# Substitutions in a minibinder against the putative regulatory protein EII23_01380

The binder covers a largely nonpolar surface of the bacterial putative regulatory protein EII23_01380, where strands are flanked by loops and short helices. The structures and binding outcomes described here all come from computation, with nothing measured.

Target: MARERVINIGFGNFVLAGRIVGMVSSASLPMKRLREDARAAGRLIDATQGRKTRSILITDSNHVILSAIQPETLSQRFAQEESS

Starting binder, 94 residues: SEIDRYAKELAKLLEKVYEAKPEDRDKYLVEFFEKLVEVYNKISRKDRRKIVKRLLEKAEEYAKKGKYLFPIRIWGDGGNSPFEFPSPPSKENQ

Co-folded model of the target and the binder:
Amino acid sequence: MARERVINIGFGNFVLAGRIVGMVSSASLPMKRLREDARAAGRLIDATQGRKTRSILITDSNHVILSAIQPETLSQRFAQEESS
Amino acid sequence: SEIDRYAKELAKLLEKVYEAKPEDRDKYLVEFFEKLVEVYNKISRKDRRKIVKRLLEKAEEYAKKGKYLFPIRIWGDGGNSPFEFPSPPSKENQ
């Protein structure tokens, strides 16, 4: 049975791992339009607490989530198997 | 099959991202991700891996031509490691 894990994306915010479709580094500059479109549609979730955005996550509900955690760190969190 | 059809459509959008001028890439990347989400909501989670495999094959075709995008990560099955598109080789100057 596959288990859905929650992944800490900073400042007490969590996402369901199975809901994430993609992730892009904020250093990959050309994501400005993605953010603007999501904001205009009410689908932008800012989980940075005002800190520098480092990761941009895209969900299977077409929401865009901003995190201040490095994409490499988040990738490691997604890769870890859940243990009790 | 239907999965093959979706994979072809997504691969065409990915081609647009690779072929775009730098100022247009975020537009085509938005189109690509919007379609990817749409497809992922129509297929099983297991079939998502088939989509990712096809997209990585397309990305490898470009890598063989020396064409790369910035790091993009996509998931084929939730909760597992993402798949990352090929990156340029590191410079190794001695």

At the start, the binder's second helix lies against target Val21, Val24 and Ile58, and its first strand forms backbone hydrogen bonds with target Val21 and Met23. Each design is made from, and compared with, the best so far, called the working design.

## The helices and loops

Q: What's the binding verdict on V37M with R45D?

A: Unfavorable: much weaker predicted binding. Binder Val37, in the second helix, sits against target Val21, Asp60 and Asn62, while binder Arg45, in the third, only grazes the target. The variant has no reliable pose. A longer side chain may crowd the site, or the reversed charge may suit it poorly.

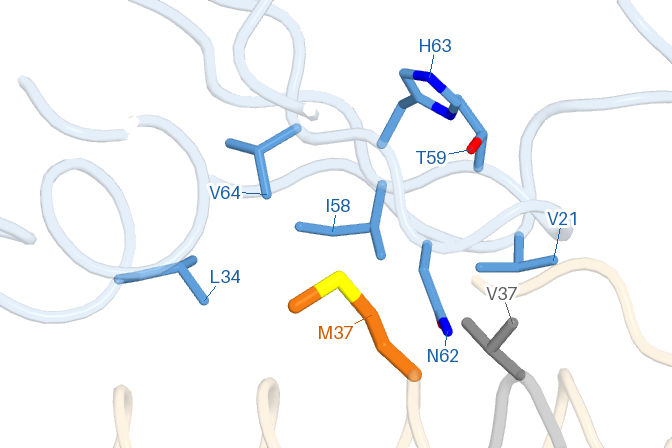
V37M near target Val21, Ile58 and Asn62, with the old side chain gray, the new one orange and target residues blue. Dashes in these pictures mark polar contacts in a single prediction; the description keeps to bonds found in a majority of the models.

Q: Does S81F raise, lower or preserve binding?

A: It lowers predicted binding. In a binder loop, Ser81 brushes target Phe78 and Ala79. With phenylalanine there, the binder cannot be placed with confidence, which suggests little room for a large ring.

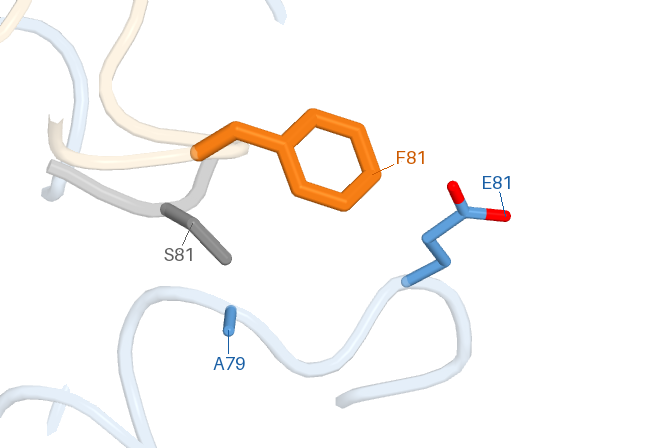
S81F beside target Ala79 and Glu81.

Q: What's the effect of R48I with P82S?

A: Negative, as predicted. Binder Arg48, in the third helix, has no consistent partner, and loop residue Pro82 just reaches target Ser75. These sparse contacts do not explain why the binding pose becomes uncertain.

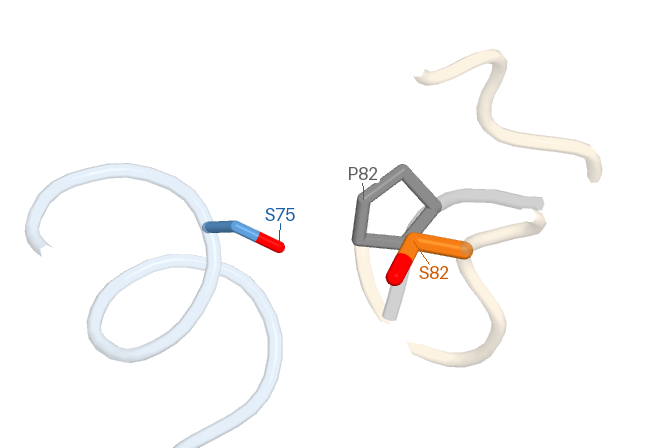
P82S beside target Ser75.

Q: Is the variant with L36P and F70Q a stronger binder than the working design?

A: No, it is predicted to be weaker. Binder Leu36 rests on target Val21, and binder Phe70 on target Val24 and Ser28. No dependable pose remains. Proline may disrupt the second helix and glutamine makes a loop contact polar, so either could be responsible.

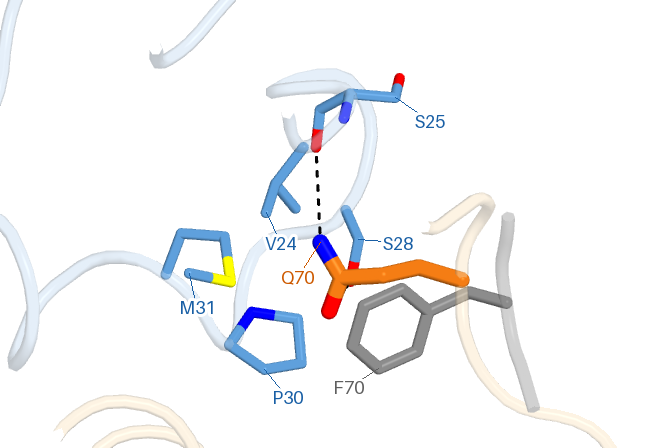
F70Q near target Val24, Ser25 and Ser28.

Q: Can the variant with D26E and S81G out-bind the working design?

A: Yes, in the prediction it can, and both substitutions are kept. Where binder Asp26 leans on target Arg33, the longer Glu26 lies against target Leu29 and Met31 and hydrogen-bonds to the backbone of target Lys32 and Arg33. Binder Gly81 stays as peripheral as the serine. Binder Phe33 also reaches target Gly22, and binder Arg48 gains a salt bridge to target Asp60. Neither substitution can be credited alone.

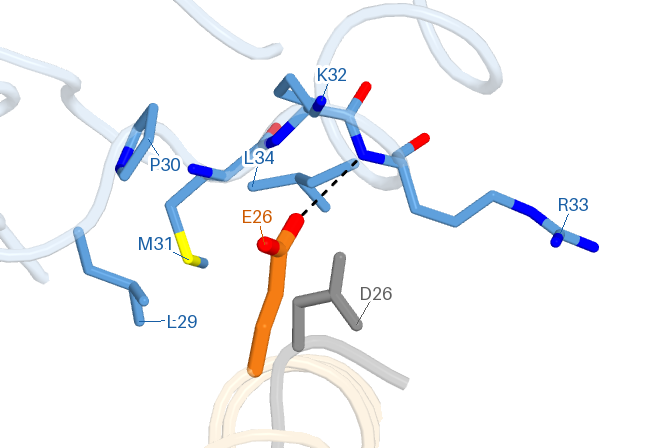
D26E near target Leu29, Met31, Lys32 and Arg33.

## The first strand and surrounding contacts

Q: What's the binding verdict on I74W?

A: Unfavorable: far weaker computed binding. Binder Ile74, in the first strand, only skims target Val21 and Gly22, yet tryptophan leaves no trustworthy pose. Its bulk may disturb the backbone pairing on either side.

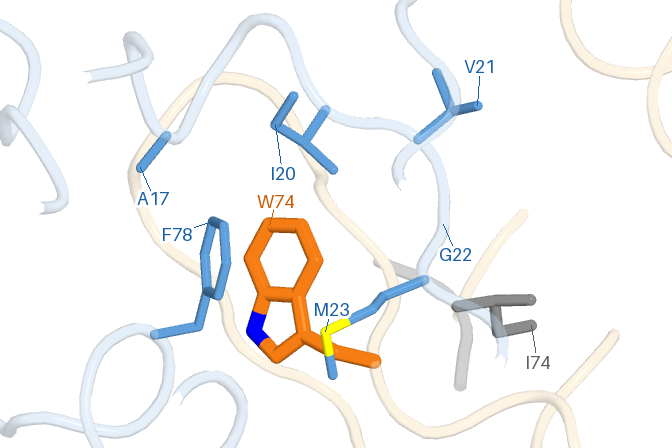
I74W near target Val21, Gly22 and Met23.

Q: Does Y40F with F70M raise, lower or preserve binding?

A: It sharply lowers predicted binding. Binder Tyr40, on target Val21, loses its hydroxyl, while binder Phe70, on target Val24, Ser28 and Leu29, trades its ring for a flexible chain. The resulting pose is uncertain, and the two effects cannot be separated.

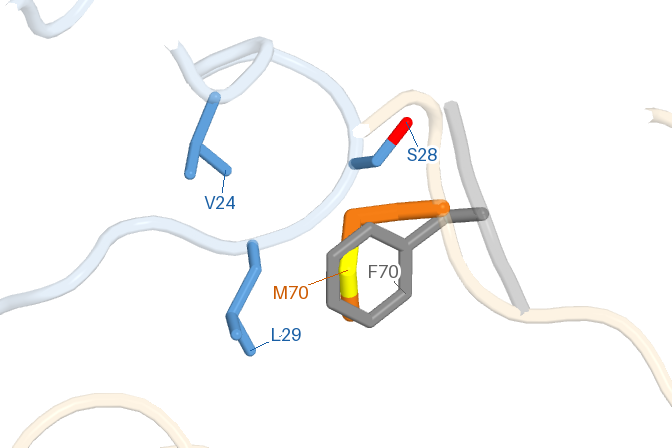
F70M near target Val24, Ser28 and Leu29.

Q: What's the effect of V30A with P82F, in brief?

A: Strongly negative, by prediction. Binder Val30 meets target Leu34, and binder Pro82 now sits against target Ser75 and Phe78. The variant finds no convincing placement, perhaps because alanine gives up nonpolar contact or phenylalanine reshapes the loop.

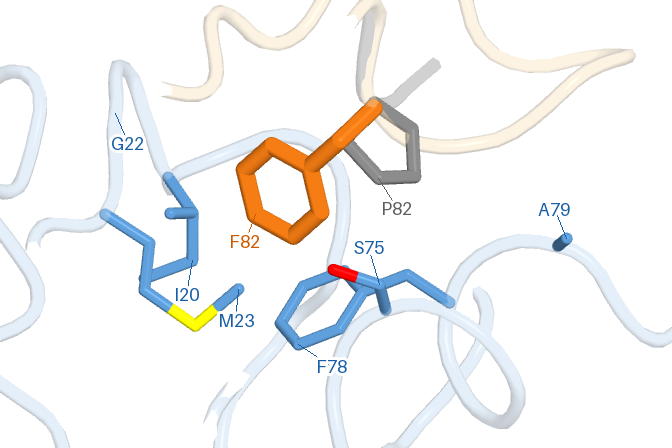
P82F near target Ser75, Phe78 and Ala79.

Q: Is the F70P variant a stronger binder than the working design?

A: Yes, it is modelled as stronger and is carried forward. Of the ring's three partners, proline keeps only target Leu29, but binder Ile72 now settles on target Val24 and Leu29. Proline may shape the loop so that the strand seats better, apparently outweighing the loss of binder Glu26's hydrogen bonds to target Lys32 and Arg33.

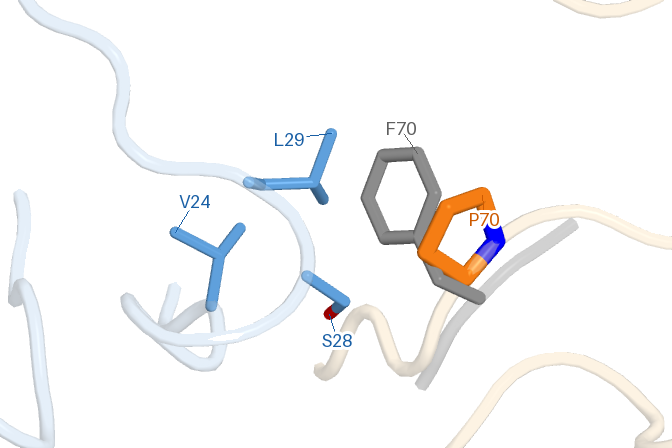
F70P near target Val24, Ser28 and Leu29.

Q: Can the variant with R73F and I74L out-bind the working design?

A: Yes, it is predicted to, and both are kept. Binder Phe73 retains the backbone bond to target Met23 and the contacts with target Pro71 and Ser75. It exchanges arginine's hydrogen bond to Ser75 for packing against Met23, a good chemical match for an aromatic ring. Binder Leu74 remains marginal, while binder Pro71 gains a backbone bond to target Ser25. The contacts point toward Phe73, but the two substitutions are not tested apart.

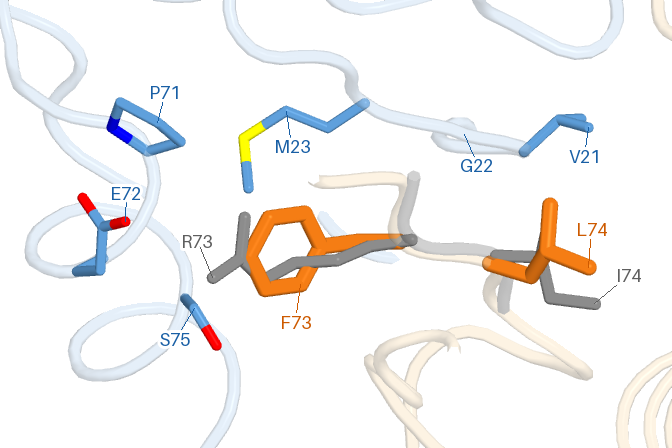
R73F and I74L near target Gly22, Met23, Pro71 and Ser75.

Q: What's the binding verdict on F73T with W75P?

A: Unfavorable: weaker predicted binding. Binder Thr73 holds target Met23 but falls short of target Pro71 and Ser75. Binder Trp75 spans target Ile20 through Met23 and Phe78, whereas proline touches only Ile20 and Phe78 and, lacking an amide hydrogen, is poorly suited to strand pairing. The backbone bonds to target Val21 and Ser25 both disappear.

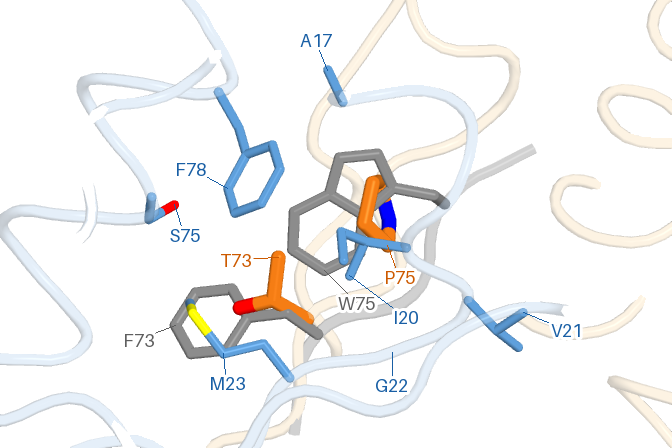
W75P and F73T near target Ile20, Val21, Met23 and Phe78.

Q: Does I72Y with L74W raise, lower or preserve binding?

A: It greatly lowers modelled binding. The pose shifts: binder position 72 leaves target Val24 and Leu29 for target Pro71 and Glu72, and binder Trp74 now pairs with target Met23. Despite new contacts, binder Glu26 loses target Leu29 and binder Val37 loses target Val21. The larger rings may push the strand out of register.

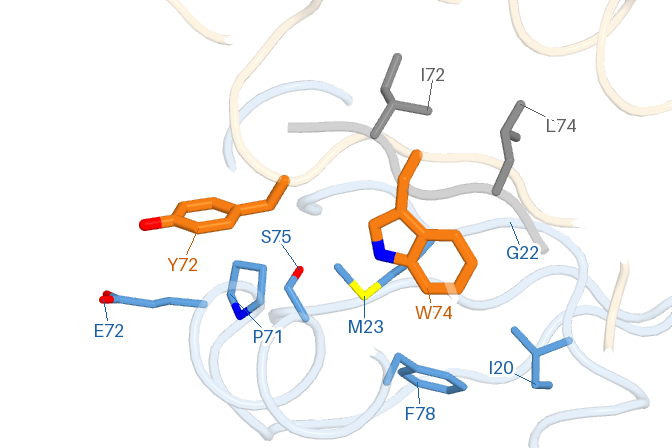
I72Y and L74W near target Met23, Pro71 and Glu72, with the old binder laid onto the new pose.

Q: What's the effect of W75I with G78Y, in brief?

A: Strongly negative, as computed. Binder Ile75 keeps the backbone bond to target Val21 but loses tryptophan's contacts with target Gly22 and Met23. In the binder loop, Tyr78 reaches target Ala2 and Arg3, whereas glycine makes only glancing contacts. Lost ring coverage or lost glycine flexibility could account for the drop.

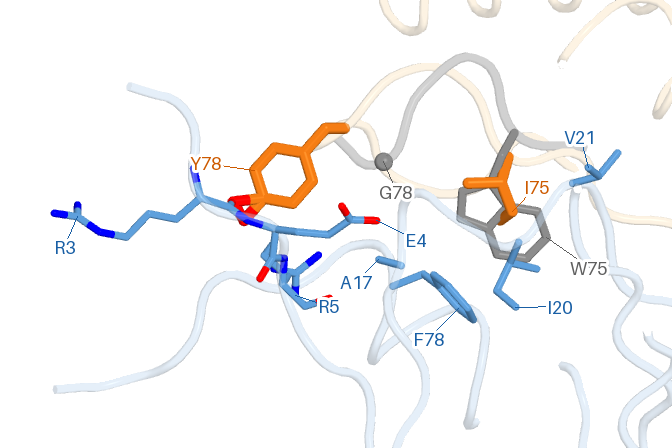
W75I and G78Y near target Arg3, Ile20, Val21 and Phe78.

Q: Is the F73H variant a stronger binder than the working design?

A: No, it is expected to be weaker. Histidine keeps both backbone pairing and packing with target Met23 but loses target Pro71 and Ser75, and binder Val37 parts from target Val21. The smaller, more polar ring seems to fill this site less well.

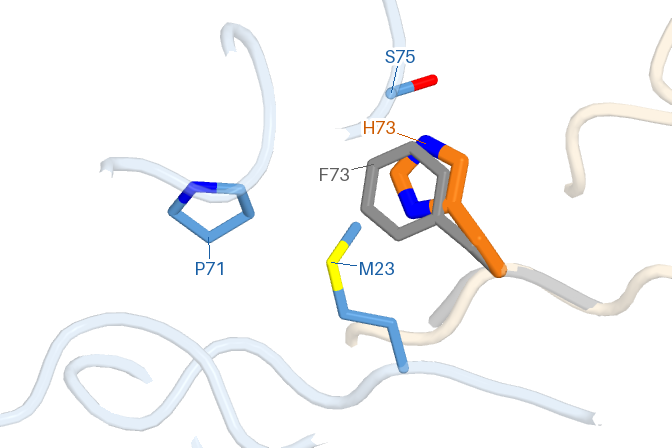
F73H near target Met23, Pro71 and Ser75.

## The second helix and the loop after the strand

Q: Can the Y40W variant out-bind the working design?

A: No, its predicted binding falls short. Either ring touches target Val21, so the local contact does not explain the result. Binder Arg45 loses its hydrogen bond to target Gly18 and binder Arg48 its salt bridge to target Asp60, suggesting that tryptophan nudges the third helix.

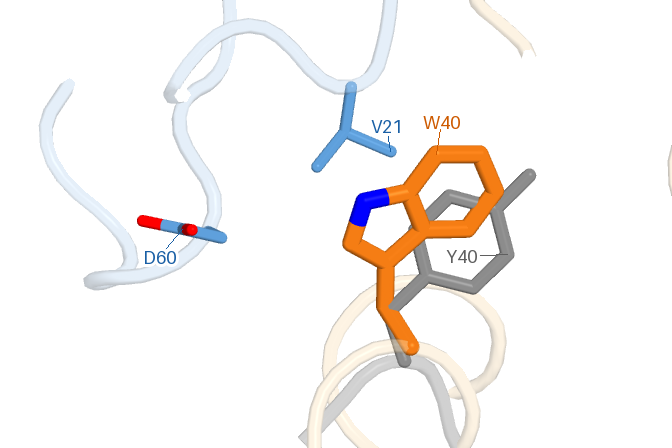
Y40W near target Val21 and Asp60.

Q: What's the binding verdict on F33M with G81I?

A: Unfavorable: weaker computed binding. Binder Phe33 covers target Gly22, Val24 and Ile58, but methionine reaches only Ile58. Binder Ile81 presses on target Ala79, while binder Pro82 loses target Phe78 and binder Trp75 loses its packing against target Val21. Thinner central packing and a crowded loop are both plausible causes.

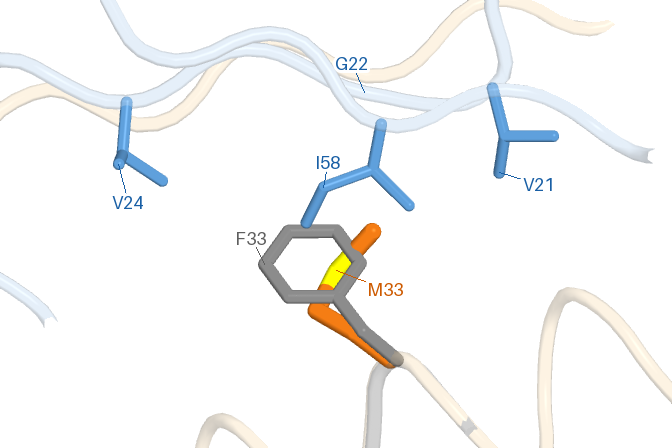
F33M near target Gly22, Val24 and Ile58.

Q: Does P82S alone raise, lower or preserve binding?

A: It lowers predicted binding. Binder Pro82 lies against target Ser75, Phe78 and Ala79, whereas serine makes no lasting contact, and binder Trp75 again loses its packing against target Val21. Proline probably supplies both a compact nonpolar surface and a stiffer loop.

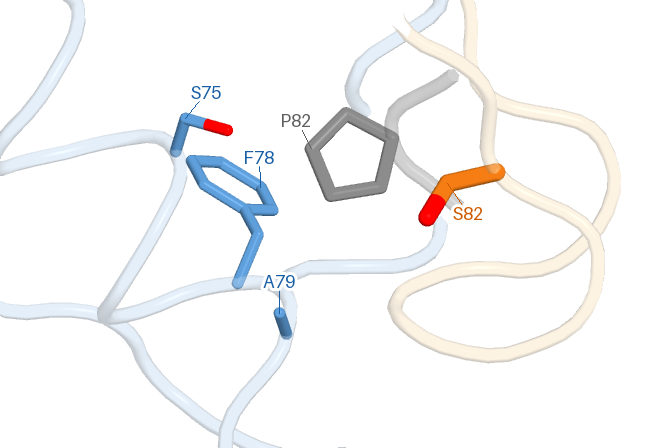
P82S near target Ser75, Phe78 and Ala79.

## The whole interface

The best design carries D26E, F70P, R73F, I74L and S81G. Its predicted binding is far better than that of the start, and its interface is modelled with confidence.

Final binder: SEIDRYAKELAKLLEKVYEAKPEDREKYLVEFFEKLVEVYNKISRKDRRKIVKRLLEKAEEYAKKGKYLPPIFLWGDGGNGPFEFPSPPSKENQ

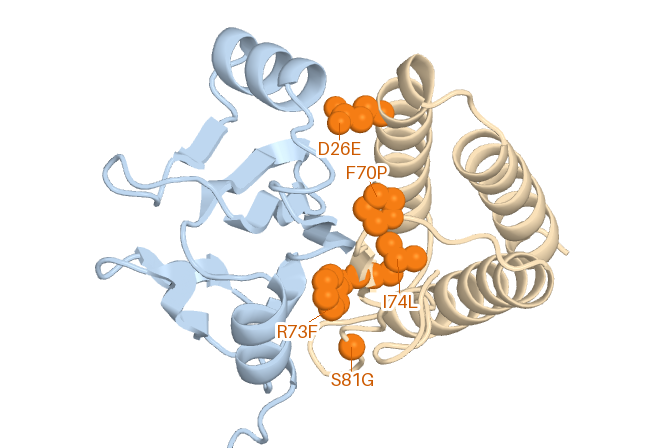
The final complex, with the target pale blue, the binder pale orange and side chains that differ from the start as orange spheres.

The predictions favor a binder that pairs its backbone with target Val21, Met23 and Ser25 and covers the adjoining surface with the aromatic rings of its own Phe73 and Trp75. Moderate aliphatic side chains suit binder positions 72 and 74, and the flanking loops do best with proline at 70 and 82 and a small residue at 81.

On the binder's second helix, the favored designs keep Phe33 over target Val24 and Ile58, and Leu36, Val37 and Tyr40 around target Val21. At the edges, binder Glu26 hydrogen-bonds to the backbone of target Met31, and binder Arg45 and Arg48 complement target Asp60.

Single substitutions argue against tryptophan at binder position 40 or 74, phenylalanine at 81, histidine at 73 and serine at 82. Paired substitutions suggest, less firmly, avoiding proline within the helix or strand, removal of the aromatic rings at 33 and 75, and a negative charge at 45.